# Designing a nanobody against the flagellar chaperone FliS

FliS is a bacterial secretion chaperone that holds flagellin, the building block of the flagellar filament, until it is exported.

Target sequence: MMQKNPGVRDYKSMQILSSKPEKLILLLYDGAIKFIHQGQSSMEREELEEAHNNLIRAQNILAELMGSLNFDKGGEIASNLFRIYEFMHHTLVQANVKKDPVALGRVCEQLKRLRESWFQALKNEESKNVRETENGLELGGGSKKGISLRG

The binder is a nanobody, a single antibody domain of 126 residues.

Starting design: DVQLVESGGGLVQAGGSLRVSCAASGRAFSINLMGWFRQAPGKEREFVAAIRRNRGGTYYADSVKGRFTISRDSAKNTVYLQMNSLKPEDTAVYYCAAAGRFLRLLIDFPEYYDYWGQGTQVTVSS

Structure prediction before any mutation:
Amino acid sequence: MMQKNPGVRDYKSMQILSSKPEKLILLLYDGAIKFIHQGQSSMEREELEEAHNNLIRAQNILAELMGSLNFDKGGEIASNLFRIYEFMHHTLVQANVKKDPVALGRVCEQLKRLRESWFQALKNEESKNVRETENGLELGGGSKKGISLRG
Amino acid sequence: DVQLVESGGGLVQAGGSLRVSCAASGRAFSINLMGWFRQAPGKEREFVAAIRRNRGGTYYADSVKGRFTISRDSAKNTVYLQMNSLKPEDTAVYYCAAAGRFLRLLIDFPEYYDYWGQGTQVTVSS
Repeated sequence: MMQKNPGVRDYKSMQILSSKPEKLILLLYDGAIKFIHQGQSSMEREELEEAHNNLIRAQNILAELMGSLNFDKGGEIASNLFRIYEFMHHTLVQANVKKDPVALGRVCEQLKRLRESWFQALKNEESKNVRETENGLELGGGSKKGISLRG
Repeated sequence: DVQLVESGGGLVQAGGSLRVSCAASGRAFSINLMGWFRQAPGKEREFVAAIRRNRGGTYYADSVKGRFTISRDSAKNTVYLQMNSLKPEDTAVYYCAAAGRFLRLLIDFPEYYDYWGQGTQVTVSS
């Protein structure tokens, strides 16, 4: 007795990749983007303690995203997303040490692209047209799935 | 559905104290985080304090630590904010907010909260 109601189908995609509700994932992305922007602004004002504190908060959000991935159900897509988050986390750490606002901007753009992919997956839940095979996050090796996380 | 109603706002002199309350009704048992935000004219809504339903955790903005105390009466589904040593800078509309989940990383993020009251005015005169 398997019934795929409109609101449940795209939750299966979220449940495959993350243990957290899709809405919460989007809020975590928005939080990380906000703190990175505040860190950049603080660097430009030479308020280095404030910049550090904001970037630590962004790093903690990335760690939360990494810790919420479901490798058992998400398989290679979850592993690829983990590596993307790990790269962003490392980049934030290095940008904080070097006070490098350009590197922060690049992480923000990657987060915005990932956020858009999650938002489109949520948007498609009600239409039941979730047969995407492209678009999204570039993963360096080209992973192909029903949802696109290619950056 | 959850409804939040604030009360207890008013005018108080600097250095004084005031307690605001937030009563939750409806599916209040589904709430795991309740808190207070405030908004002064021309400013963005800012976090003040929050209290977790389980384990009793409380959280405060740095600007109010040591002066404000958040507490909960679970029998009444009511959260209180005791505000001591009030300053003119504390003047704002105080909003009660609630979320069904607890994630410490986002407790000071207004978008994390699912339910909001209509606010109660607190005015601190010089």

The site is a largely helical face of FliS. It combines a hydrophobic patch, formed by L24, L27, L28 and I61, with polar and charged residues such as K23, R57, N60 and E64. The starting nanobody meets this surface with its third binding loop, CDR3. Residues are numbered sequentially along each chain, with no antibody numbering scheme.

Every structure and every change in binding described here comes from computation, and none has been measured. Each candidate adds a mutation to the best design so far and is compared with that design.

1. The first candidate carries L103F, in CDR3, where the original leucine rests against the target's L24 and L28. The mutation is expected to reduce affinity. With phenylalanine there, the nanobody has no reliable modelled position on the target. A rigid aromatic ring may suit this spot less well than leucine, even though both are hydrophobic.

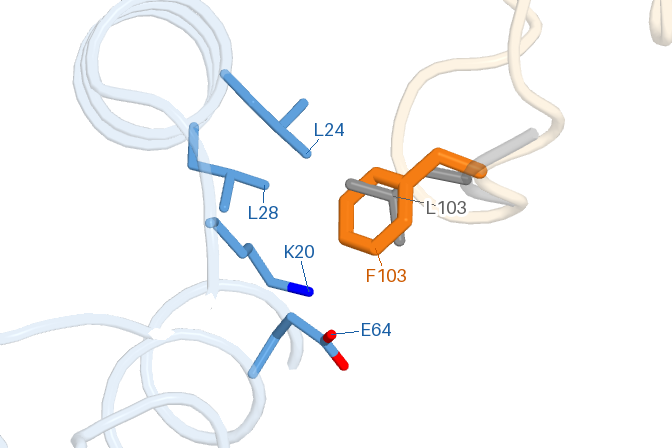
L103F is shown with target residues K20, L24, L28 and E64, with the old side chain in gray, the new one in orange and the target's residues in blue. Here and below, any dashes link polar atoms that lie close in one sampled model; some don't hold up in repeat predictions, and the text doesn't count them.

2. Next door, R104K replaces an arginine that makes no lasting contact with FliS. The change is predicted to be harmless but no help, and it is not kept. Lysine finds no steady partner either, and trading one long, positive side chain for another probably leaves the loop much as it was.

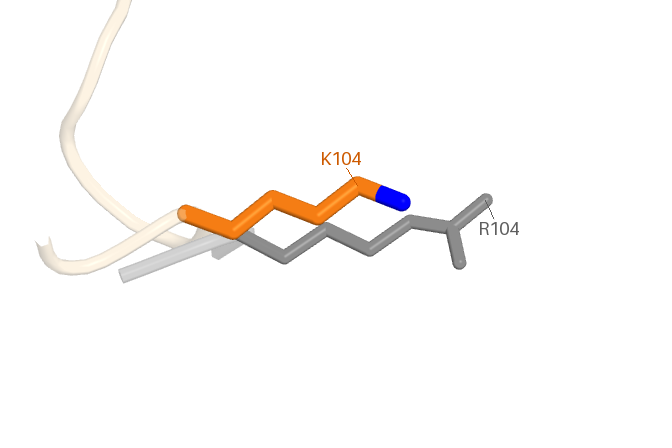
In this view of R104K, no target residue is near enough to be drawn.

3. I107A trims another CDR3 residue with no consistent target contact. This candidate scores below the starting design, and its placement on FliS becomes uncertain. The contacts do not explain the loss. One possibility is that the isoleucine supports the shape of the loop, and with it the neighbors that do touch the target.

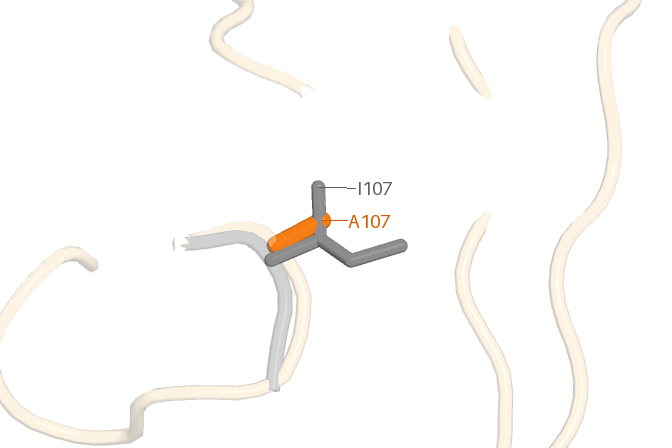
The I107A variant is laid onto the earlier design's pose, with no target residue close enough to appear.

4. F109G removes a CDR3 ring that lies against the target's G31. The mutation is predicted to stabilize the complex, and this candidate becomes the best design so far. Glycine itself makes no steady contact, but the nanobody shifts. Its L103 now reaches target K20, its L106 meets target F35, and the backbone of its L105 forms a hydrogen bond to target R57. Meanwhile, the binder's Y112 leaves target L24. Losing the ring, or gaining glycine's flexibility, may let the loop settle more comfortably against the helices.

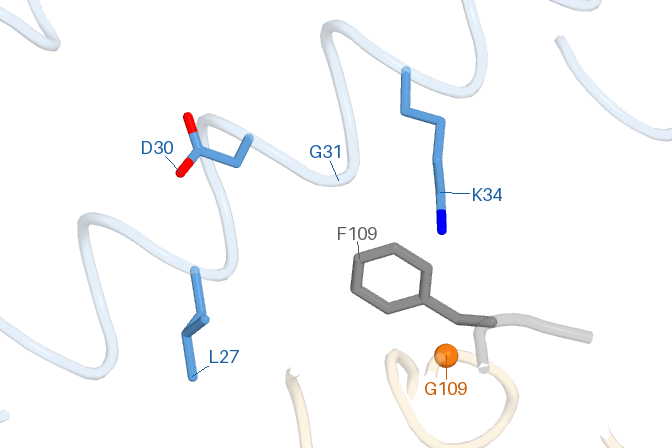
F109G is shown beside target residues L27, D30, G31 and K34.

5. With G109 carried forward, L103I alters a leucine that now touches the target's K20, L24, L27 and L28. The modelled interaction gets much weaker, and no dependable binding arrangement emerges. Isoleucine is the same size as leucine but branches closer to the backbone, so shape is the likely problem in this particular arrangement of the loop.

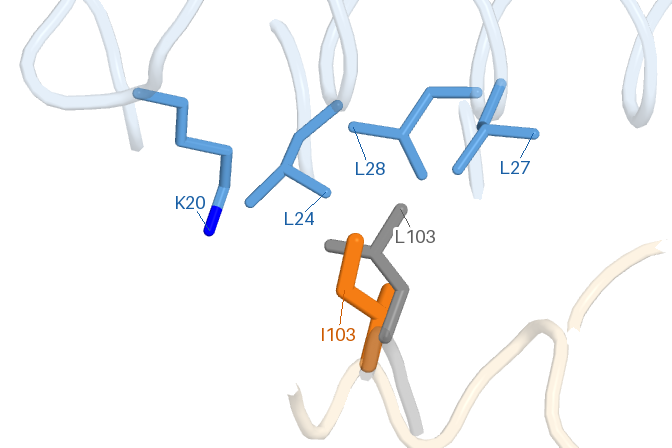
L103I appears with target residues K20, L24, L27 and L28.

6. R101S shortens a CDR3 arginine that leans on the target's P21. It is predicted to be harmful. The nanobody moves, and the serine only grazes target L24. Arginine's long side chain can provide packing surface as well as charge, and serine is probably too short to replace it.

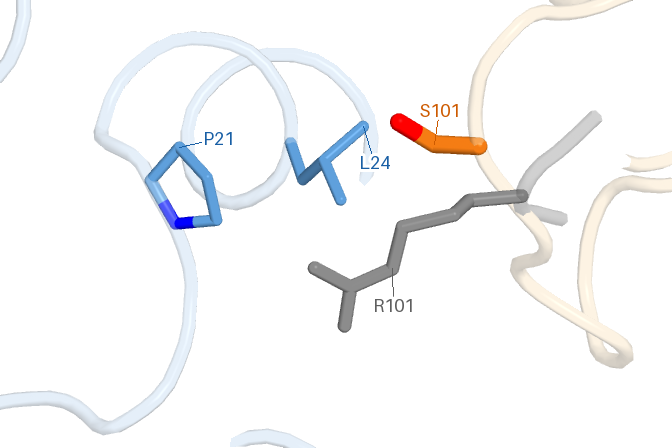
R101S is shown near target residues P21 and L24.

7. L103R puts a charged side chain in place of the leucine that sits among target K20, L24, L27 and L28. The candidate scores far below the best design so far, and the prediction cannot place it with confidence. Burying a charge among leucines is generally costly, and the positive charge of the target's K20 may add repulsion.

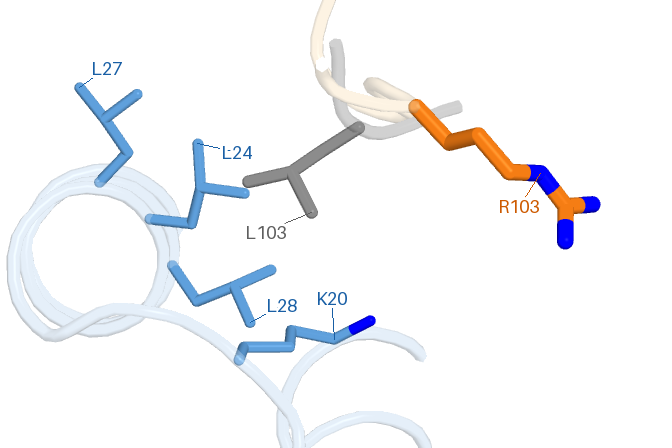
The L103R variant is laid onto the earlier design's pose, alongside target residues K20, L24, L27 and L28.

8. L103W swaps the same leucine, with the same contacts, for the largest aromatic side chain. This is expected to reduce affinity sharply, again leaving no trustworthy model of the complex. Together with phenylalanine, the result suggests that the target's leucine patch favors a compact aliphatic partner at this position over a broad ring.

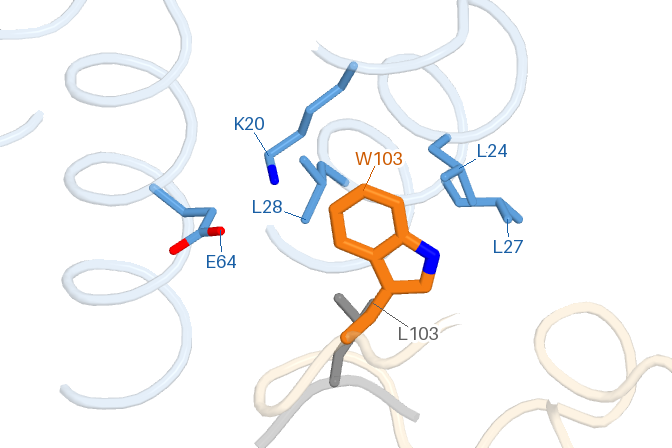
L103W is drawn with target residues K20, L24, L27, L28 and E64.

9. L105M changes a CDR3 leucine that packs against the target's N60, I61 and E64 while its backbone hydrogen-bonds to target R57. Predicted affinity is essentially unchanged, so the leucine stays. Methionine keeps those contacts and, as the nanobody shifts, also reaches target L28. More hydrophobic contact from this position seems to bring no net benefit.

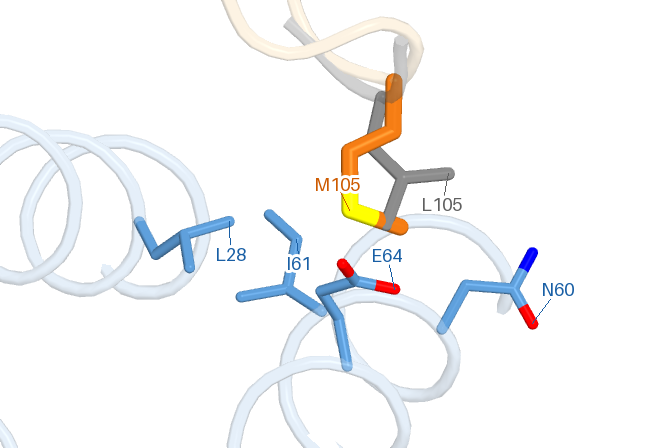
L105M is shown among target residues L28, N60, I61 and E64.

10. Toward the end of CDR3, D114W replaces an aspartate that formed a salt bridge with target K23 in the starting design and now only brushes it. The mutation is predicted to destabilize the complex severely, and the binding position becomes unclear. So faint a contact hardly accounts for so large a loss. The aspartate may help organize the base of the loop, or tryptophan may be too bulky there.

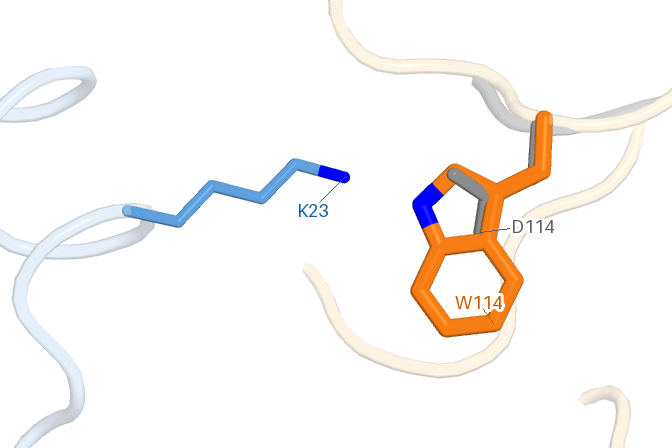
The D114W variant is laid onto the earlier design's pose, next to target residue K23.

11. F29S lies in CDR1, at a phenylalanine with no regular contact with FliS. The candidate scores level with the best design so far and is not adopted. Serine also stays clear of the target, as fits an interface built on CDR3.

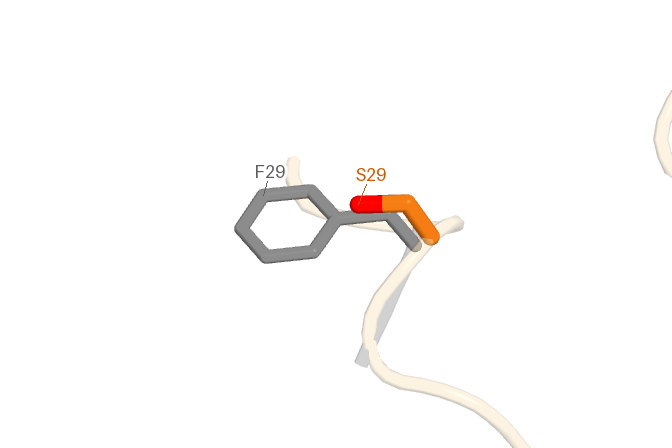
F29S is shown with no target residue within drawing distance.

12. L105D introduces a negative charge at the leucine that touches target N60, I61 and E64 and offers its backbone to target R57. The modelled interaction gets stronger, making this the new best design so far. Aspartate retains the backbone hydrogen bond, packs against R57 and I61, and adds a salt bridge to R57 and a hydrogen bond to N60. These polar partners probably explain why it does what methionine could not. The nanobody also shifts: its L103 trades target K20 for E64, its L106 leaves target F35, and its E111 loses a salt bridge to target K34. The binder's R104 ends up near the like charge of target R57, so the predicted gain comes despite some apparent costs.

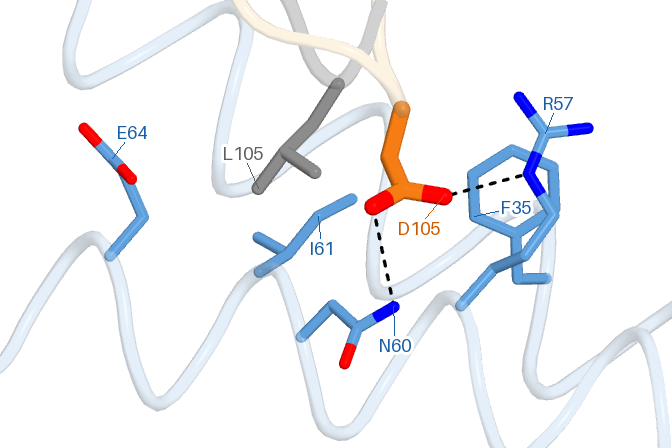
L105D is shown with target residues F35, R57, N60, I61 and E64.

13. On the design carrying G109 and D105, D105E lengthens the acidic side chain that engages target R57, N60 and I61. The mutation is predicted to be neutral, and aspartate is retained. The nanobody adjusts its position, while glutamate preserves the salt bridge and hydrogen bonds and also packs against N60. The carboxylate appears to matter more than the exact length of the side chain.

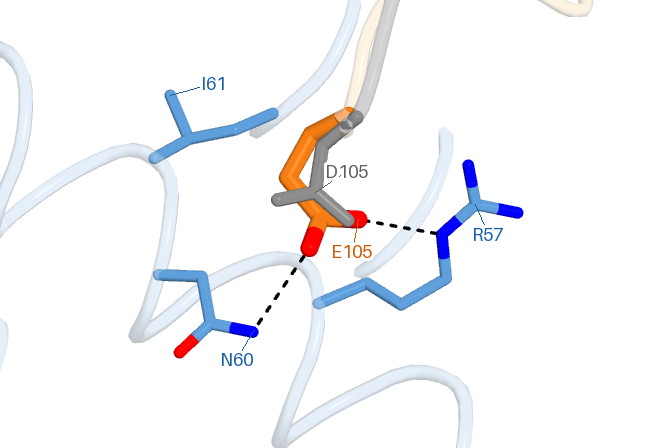
D105E is shown with target residues R57, N60 and I61, with the old binder laid onto the new pose.

14. L103I is now made alongside G109 and D105, where the leucine touches the target's L24 and E64. It is expected to enhance affinity, and the candidate becomes the best design so far. Isoleucine keeps those contacts and adds target L28. The same mutation was predicted to be very harmful in candidate 5, and the two backgrounds differ only by L105D. The shift that came with aspartate probably gave position 103 surroundings that suit isoleucine's shape. A mutation can be worth revisiting once the interface has moved.

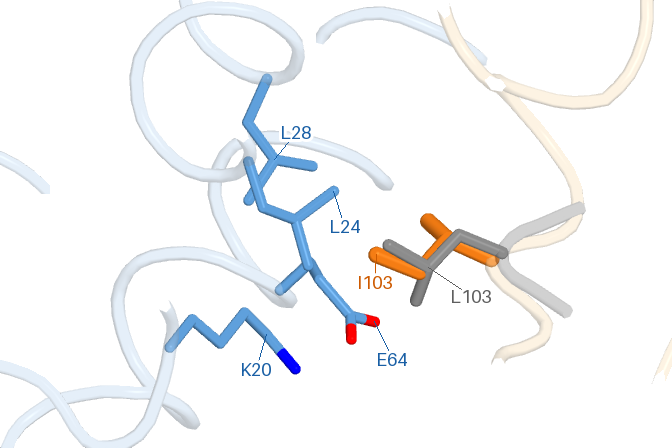
L103I is shown in the D105 background with target residues K20, L24, L28 and E64.

15. With I103 in place, R101K changes an arginine that now packs against target L24. The candidate scores below the best design so far. Lysine keeps the positive charge but makes only glancing contact with L24, much as serine did. Charge alone therefore seems insufficient, and arginine's reach and broad, flat tip may be what count.

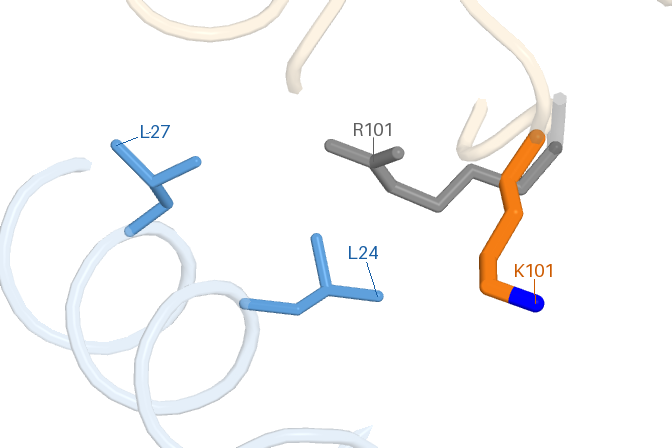
R101K is shown beside target residues L24 and L27.

The best design overall is candidate 14, which combines F109G, L105D and L103I. It is predicted to bind far better than the starting nanobody, though confidence in its modelled interface is only moderate.

Final design: DVQLVESGGGLVQAGGSLRVSCAASGRAFSINLMGWFRQAPGKEREFVAAIRRNRGGTYYADSVKGRFTISRDSAKNTVYLQMNSLKPEDTAVYYCAAAGRFIRDLIDGPEYYDYWGQGTQVTVSS

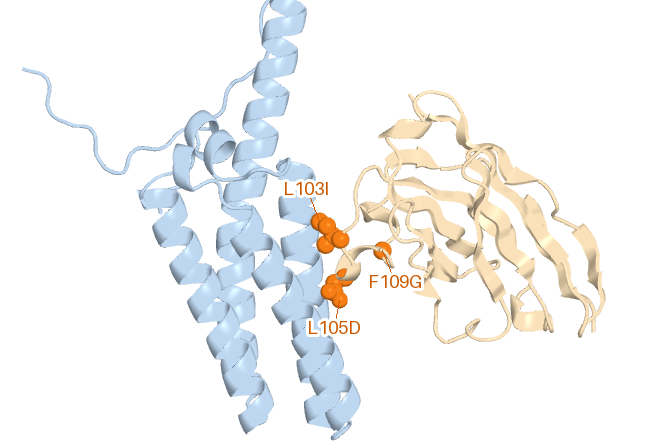
The whole final complex is shown with FliS in pale blue, the nanobody in pale orange and the side chains that differ from the start as orange spheres.

The predictions favor a CDR3 that covers the hydrophobic patch of FliS and offers negative charge to its R57. On the hydrophobic side, the binder's I103 and L106 lie across target L24, L27 and L28, with R101 packing against L24 and E111 against L27. Position 103 does best with a compact aliphatic side chain, and the choice between leucine and isoleucine depends on how the loop sits. On the polar side, position 105 favors aspartate or glutamate, which can engage both R57 and N60 on the target, while the binder's D108 also forms a salt bridge to R57. At 109, glycine is preferred to phenylalanine.

The same predictions argue against aromatic rings or arginine at binder position 103, and against serine or lysine at 101. They also favor keeping I107 over alanine and D114 over tryptophan, even though neither residue makes much contact with FliS.